User: My starting design is a 94-residue minibinder against a bacterial ChrR-like cupin domain-containing protein. How does it sit?

Target: MSPETFFAINTHEQPWEERFNEKIGRALFRKNLHTDPETGAEIRLVRYPAGIINPLHTHPCGHGMYVLEGTLVTHKGSFGPGTFVWFPEGEAMEHGASAEGDVTVLFITNKSFRIDYIG

Binder: SAFVAAVGARAASLPSPAEAIRYLRRVMAEIADEVRRLMRLDAEQPSPAVSRRIKQGVRDSKALLPILRATREEDAALTGVPPADDGDSVRDDF

Backbone model:
Amino acid sequence: MSPETFFAINTHEQPWEERFNEKIGRALFRKNLHTDPETGAEIRLVRYPAGIINPLHTHPCGHGMYVLEGTLVTHKGSFGPGTFVWFPEGEAMEHGASAEGDVTVLFITNKSFRIDYIG
Amino acid sequence: SAFVAAVGARAASLPSPAEAIRYLRRVMAEIADEVRRLMRLDAEQPSPAVSRRIKQGVRDSKALLPILRATREEDAALTGVPPADDGDSVRDDF
Repeated sequence: MSPETFFAINTHEQPWEERFNEKIGRALFRKNLHTDPETGAEIRLVRYPAGIINPLHTHPCGHGMYVLEGTLVTHKGSFGPGTFVWFPEGEAMEHGASAEGDVTVLFITNKSFRIDYIG
Repeated sequence: SAFVAAVGARAASLPSPAEAIRYLRRVMAEIADEVRRLMRLDAEQPSPAVSRRIKQGVRDSKALLPILRATREEDAALTGVPPADDGDSVRDDF
């Protein structure tokens, strides 16, 4: 494993990576910023196109979302830019974008990320 | 859990893997619906009892998924048609 070195990324200069999701049947978009080589923790930008909801699921990690643009819709309510939400490890959740527009979040996990769908 | 064991036994008693898949899918959809209902209730008024029921539904769903996958593999072996990827667990979505 190579040691980490300093880096900086201007996300405005980084292209969106399209990621097709089989369970949703639609693409989500991301910009990878950092993966911790020891813990597997991820830092990304994630964009949900308008109206897309990641349906009922859990994660084997905790994760946070800081809303940069749009409205984040969750099972606990809707949140606009400047809001940080935390989803604990193992808890059931749904989240995505309202029908009115895309949502973009800074996405942070505390260890290796996976989506485990329910149903 | 006793519920998961009973569902597994019922699925195993059905005449074909295809019927077992349909049954298991229906049960898992019912679990998901109940978890969603409980999540809405908990969002309105947090409750340790409701939280425990949500967690049980999550555990039951996770315990049934390997059974469904094994049944889908059995059906594929009988039909010669590989199981479709349904995206039940995904590492790279975000």

Reply: Its second and third helices lie against target loops around L56, T58 and I118. Its tail follows target R114 to Y117 and tucks binder F94 into a largely hydrophobic pocket. All structures and binding effects here come from computation, not experiment.

User: Binder D85 sits near the target's similarly charged E22. Does D85S do anything to binding at all?

Reply: Not really, it's predicted to be neutral. Serine only grazes E22, so the repulsion it removes is probably minor.

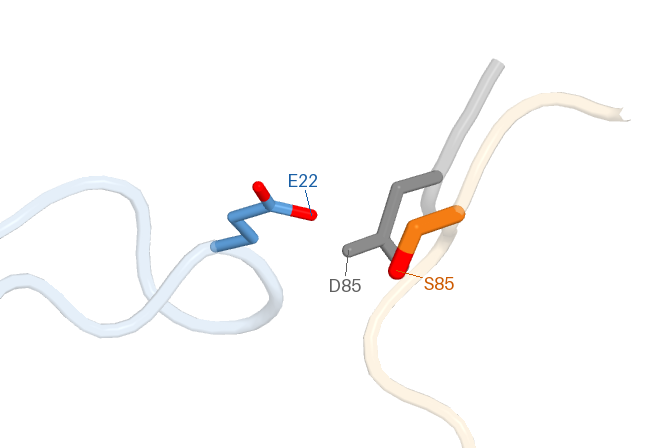
D85S beside target E22, with the old side chain gray, the new one orange and target residues blue. Each close-up shows one of several predicted models, with close polar atoms joined by dashes; some don't hold up in repeat predictions, and the text doesn't count them.

User: Binder F94 packs against pocket residues including target L28, Y48, M65 and F107. What's the binding outcome of F94M?

Reply: No meaningful predicted shift. Methionine loses L28 and M65 but keeps the other pocket contacts. Binder R36 also loses its salt bridge to target E94.

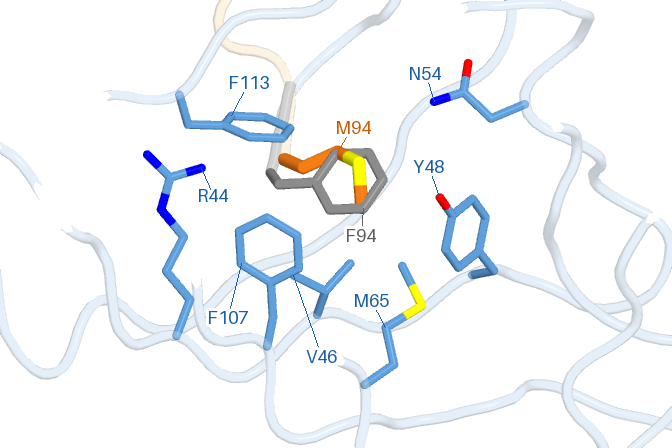
F94M among target Y48, M65, F107 and F113.

User: Besides that bridge, binder R36 touches target L56. Is R36A, with F94W in the pocket, likely to be harmful?

Reply: Yes, predicted binding falls, and no reliable pose emerges. Lost arginine packing or crowding by tryptophan could be responsible.

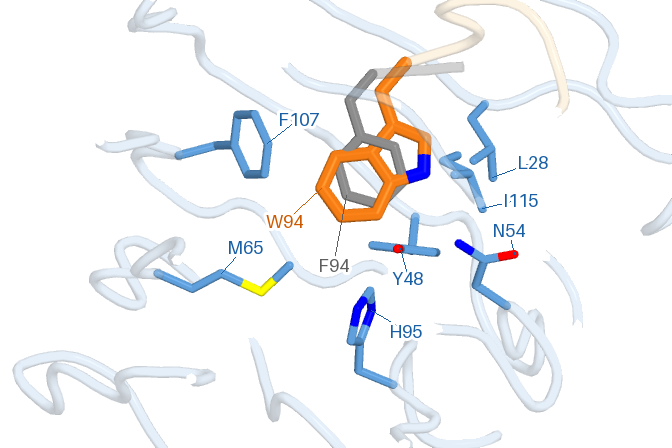
F94W among target L28, Y48, H95 and F107.

User: Binder V58 rests against target T58 and I118. Would V58L help or hurt the interaction?

Reply: Hurt, by prediction. The placement is uncertain, but this spot may be too snug for leucine's extra carbon.

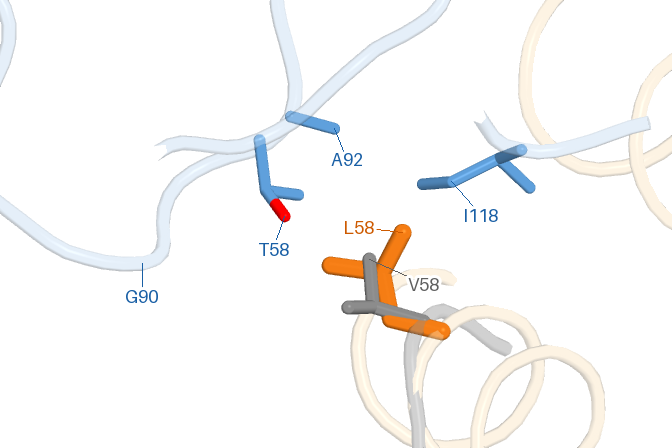
V58L near target T58, A92 and I118.

User: Binder M39 nestles among target L56, H75, A92 and M93. Any binding benefit from M39W?

Reply: None, it's a predicted liability, with no dependable pose. A rigid ring probably can't fit where flexible methionine does.

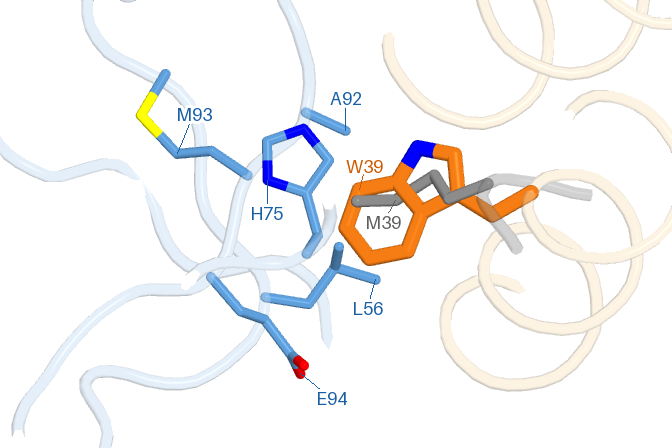
M39W among target L56, H75, A92 and M93.

User: Binder G87 skims target E22, K23 and Y117, while F94 fills the pocket. Do G87S and F94A together do anything?

Reply: Not really, they're neutral as modelled. Serine stays peripheral, while alanine touches target V46 and hydrogen-bonds through its backbone to target Y48. The contacts don't explain why losing so much packing is tolerated.

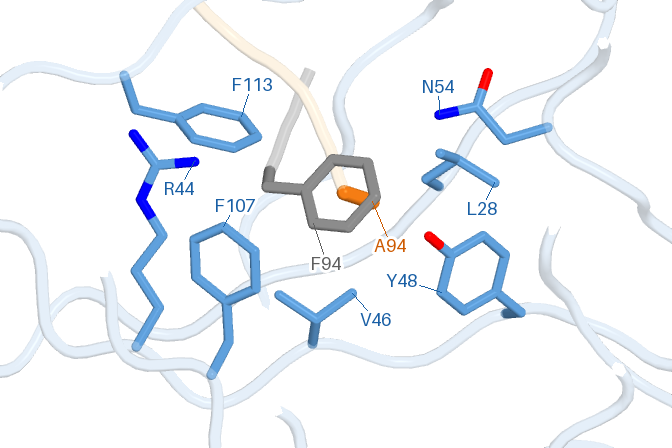
F94A among target V46, Y48 and F107.

User: Binder D92's backbone hydrogen-bonds to target R19 and R30. What's the outcome of D92Q, with G87Q at that peripheral glycine?

Reply: No meaningful computed shift. Q87 hydrogen-bonds to target E22, Q92 switches to target R44, and binder R91 bonds to target S112. The gains may simply offset the losses.

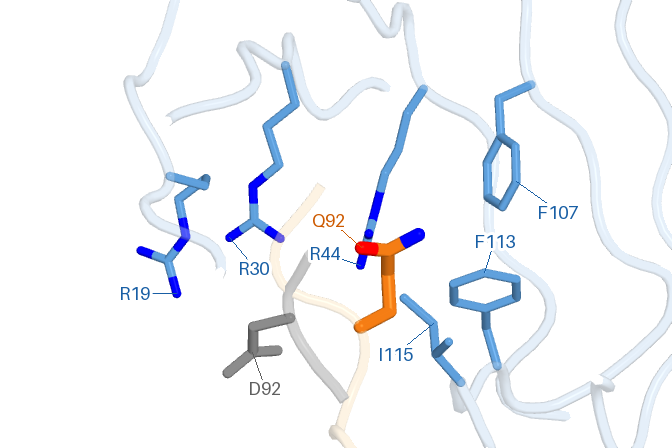
D92Q near target R19, R30 and R44.

User: Binder A32 touches target I118, and M39 covers the patch around target L56. Is A32N with M39V likely to be harmful?

Reply: Yes, the predicted loss is large, and the pose is unresolved. Asparagine may suit a greasy contact poorly and valine may be too short, but this round can't separate them.

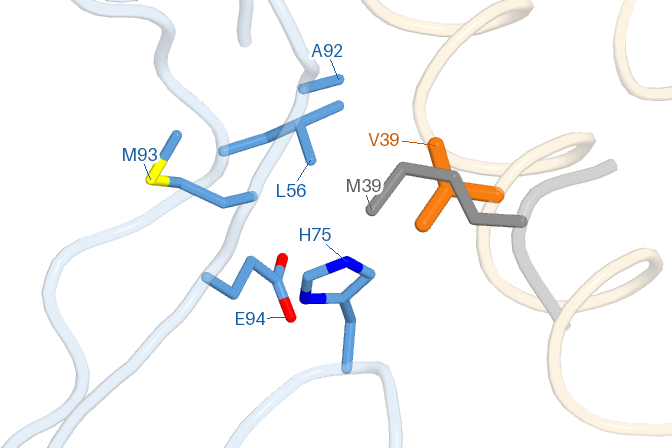
M39V among target L56, H75 and A92.

User: Binder S89 hydrogen-bonds to target R114 and D116, and D92 to target R19 and R30. Any benefit from S89M with D92N?

Reply: No predicted benefit, no harm. M89 finds no lasting partner, while N92 packs against target I115 and Y117, taking over binder V90's backbone bond to I115. The tail seems able to rearrange.

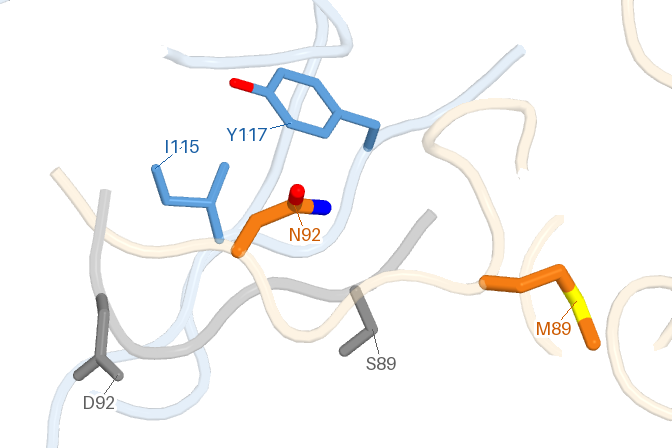
D92N and S89M near target I115 and Y117, with the old binder laid onto the new pose.

User: Back at binder M39, against target L56 and H75, would M39T alone help or hurt?

Reply: Hurt badly, in the prediction. There's no trustworthy pose, but short, polar threonine probably leaves that hydrophobic patch unfilled.

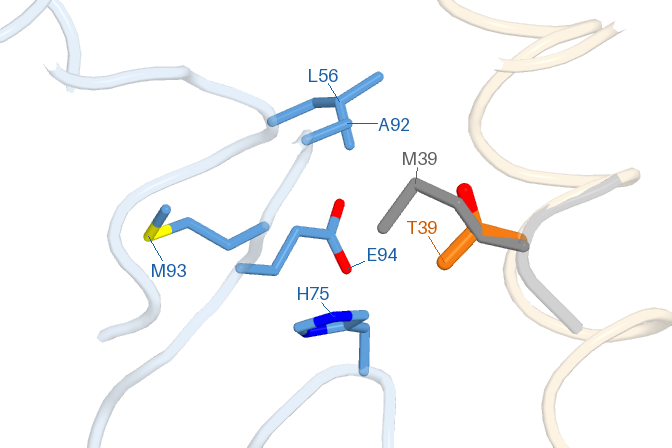
M39T among target L56, H75, A92 and M93.

User: Binder I54 just brushes target A92, and S89 bonds to target R114 and D116. Any benefit from I54Y with S89L?

Reply: None, the pair is a predicted liability and can't be placed reliably. Since methionine is tolerated at 89 alongside D92N, tyrosine's bulk is a plausible but unproven cause.

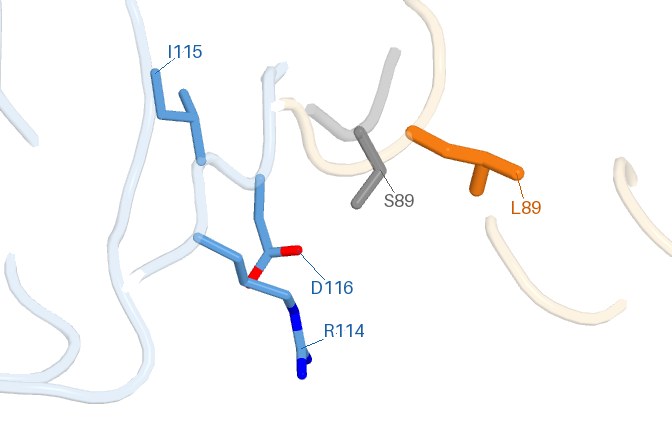
S89L beside target R114, I115 and D116.

User: Binder M28 hardly reaches target G119. Does M28R do anything to binding at all?

Reply: Yes, it strengthens predicted binding and enters the working design. Arginine hydrogen-bonds to the backbone of target Y117 and I118, and binder S61 also engages I118. That apparently outweighs some lost packing and the nearby positive charge of target K23.

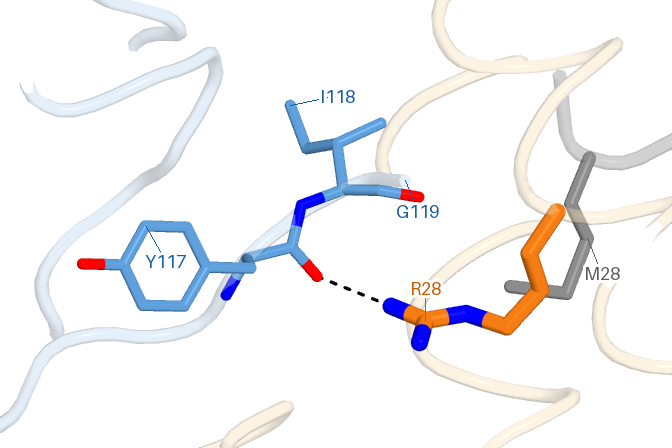
M28R beside target Y117, I118 and G119.

User: Binder A43 has no steady partner, while S89 bonds to target R114 and D116. What's the outcome of A43D with S89T?

Reply: A predicted improvement, so both join the working design. D43 forms a salt bridge with target K76, T89 packs against R114, and neighbouring tail residues gain packing. Either charge pairing or a snugger tail could account for it.

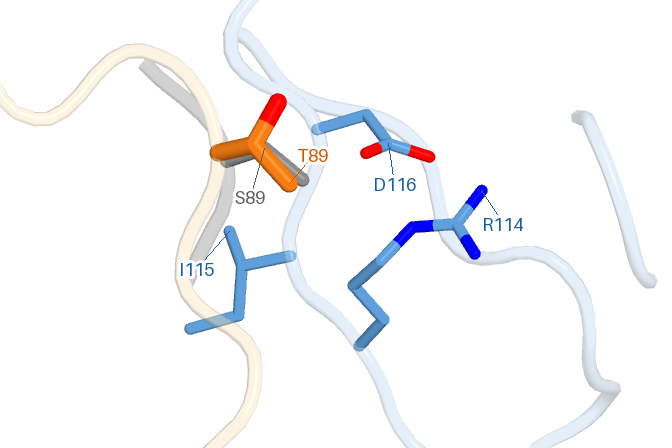
S89T beside target R114, I115 and D116.

User: Binder V58 still leans on target T58. Is V58K likely to be harmful?

Reply: Yes, it's expected to be very harmful, and no clear pose emerges. A long, charged side chain probably fits poorly where even leucine is disfavored.

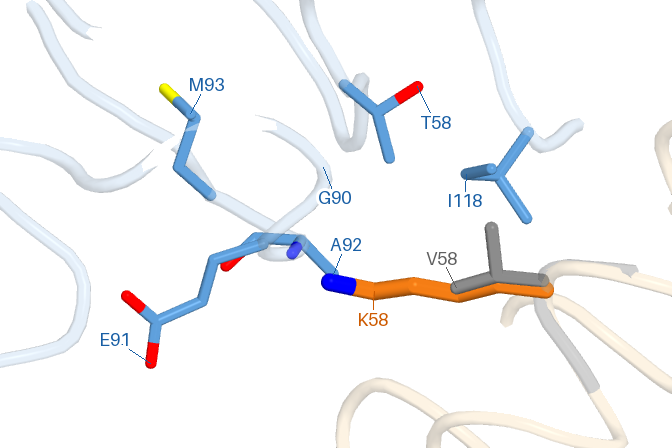
V58K near target T58, A92 and I118, with the variant laid onto the earlier design's pose.

User: Binder K62 touches and hydrogen-bonds to target T58. Any binding benefit from K62L?

Reply: Yes, a predicted benefit, and the working design takes it. Leucine packs against target T58 and D116, and binder T89 gains a hydrogen bond to D116. Nonpolar packing may be worth more here than lysine's bond, for which water competes.

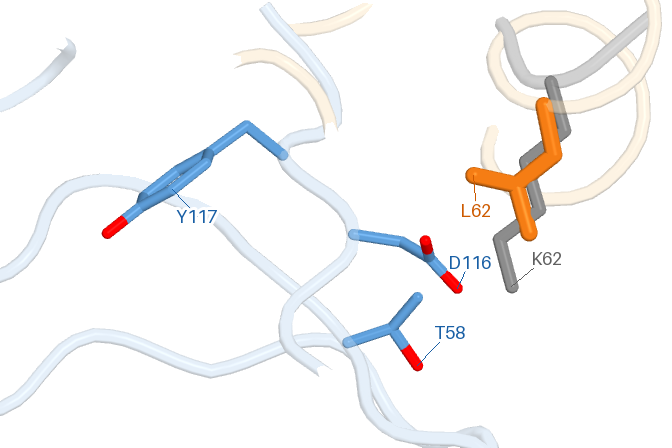
K62L beside target T58, D116 and Y117.

User: Binder D93 now forms a salt bridge with target R19. Would D93N help or hurt?

Reply: Neither, really, as modelled. Asparagine hydrogen-bonds to target N21 and the backbone of target F20, probably an even trade.

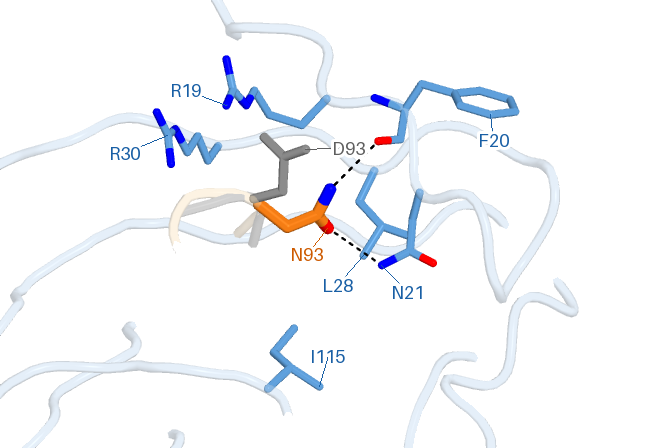
D93N near target R19, F20 and N21.

User: Binder R91 lies against target R114. Does R91M do anything to binding?

Reply: Not really, it's predicted to be neutral. Methionine keeps that contact, suggesting it doesn't depend on charge.

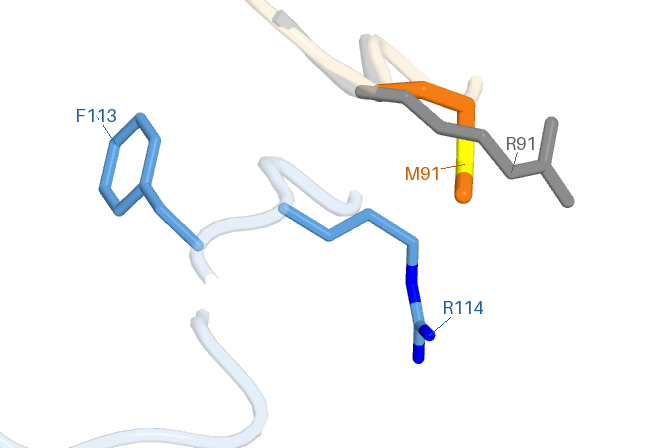
R91M beside target F113 and R114.

User: Binder D43 pairs with target K76, and F94 occupies the pocket. What's the outcome of D43A with F94A?

Reply: No meaningful predicted shift. A43 only grazes K76, and A94 holds no stable contact. Neither the bridge nor the filled pocket seems essential, though the contacts don't say why.

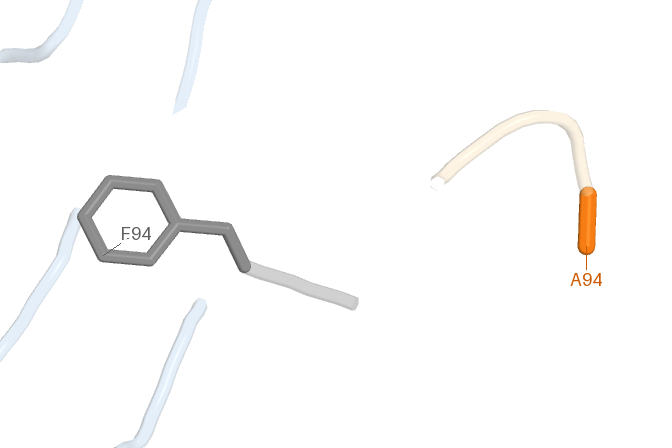
F94A with the old binder laid onto the new pose and no target residue close enough to draw.

User: Binder D92 now has salt bridges to target R30 and R44, near negative target E42. Is D92E, with F94Y in the pocket, likely to be harmful?

Reply: No, it's expected to be neutral. Glutamate barely reaches R30, while tyrosine keeps most pocket packing and hydrogen-bonds to target Y48, N54 and H95. The effects may cancel, or both may be small.

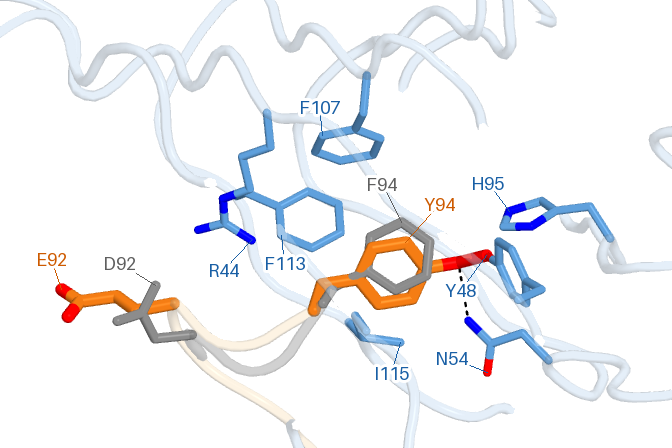
F94Y and D92E near target R44, Y48, N54 and H95.

User: Which design comes out best overall?

Reply: The working design carrying M28R, A43D, S89T and K62L, which has a confidently modelled interface and far better predicted binding than the start.

Its sequence: SAFVAAVGARAASLPSPAEAIRYLRRVRAEIADEVRRLMRLDDEQPSPAVSRRIKQGVRDSLALLPILRATREEDAALTGVPPADDGDTVRDDF

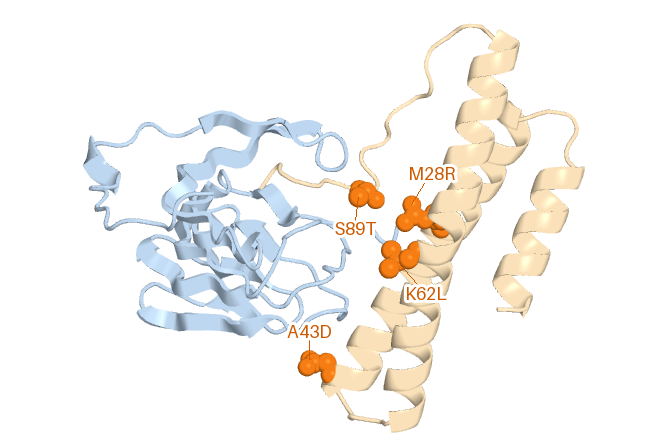
The final complex, with the target pale blue, the binder pale orange and side chains that differ from the start as orange spheres.

User: What does this target want from a binder?

Reply: The predictions favor closely fitted helices: flexible, hydrophobic methionine at binder 39 against target L56 and H75, compact valine at 58 and leucine at 62 against target T58, and arginine at 28 to bond with the target backbone at Y117 and I118. Binder D43 and T89 are favored as a pair, with neither's share established.

The tail is more forgiving. Binder F94 makes extensive contacts, yet variants with methionine, tyrosine or alanine there fare about the same.

Avoid bulky or short polar residues at binder 39, and larger or charged ones at 58. R36A with F94W, A32N with M39V, and I54Y with S89L are also disfavored as pairs.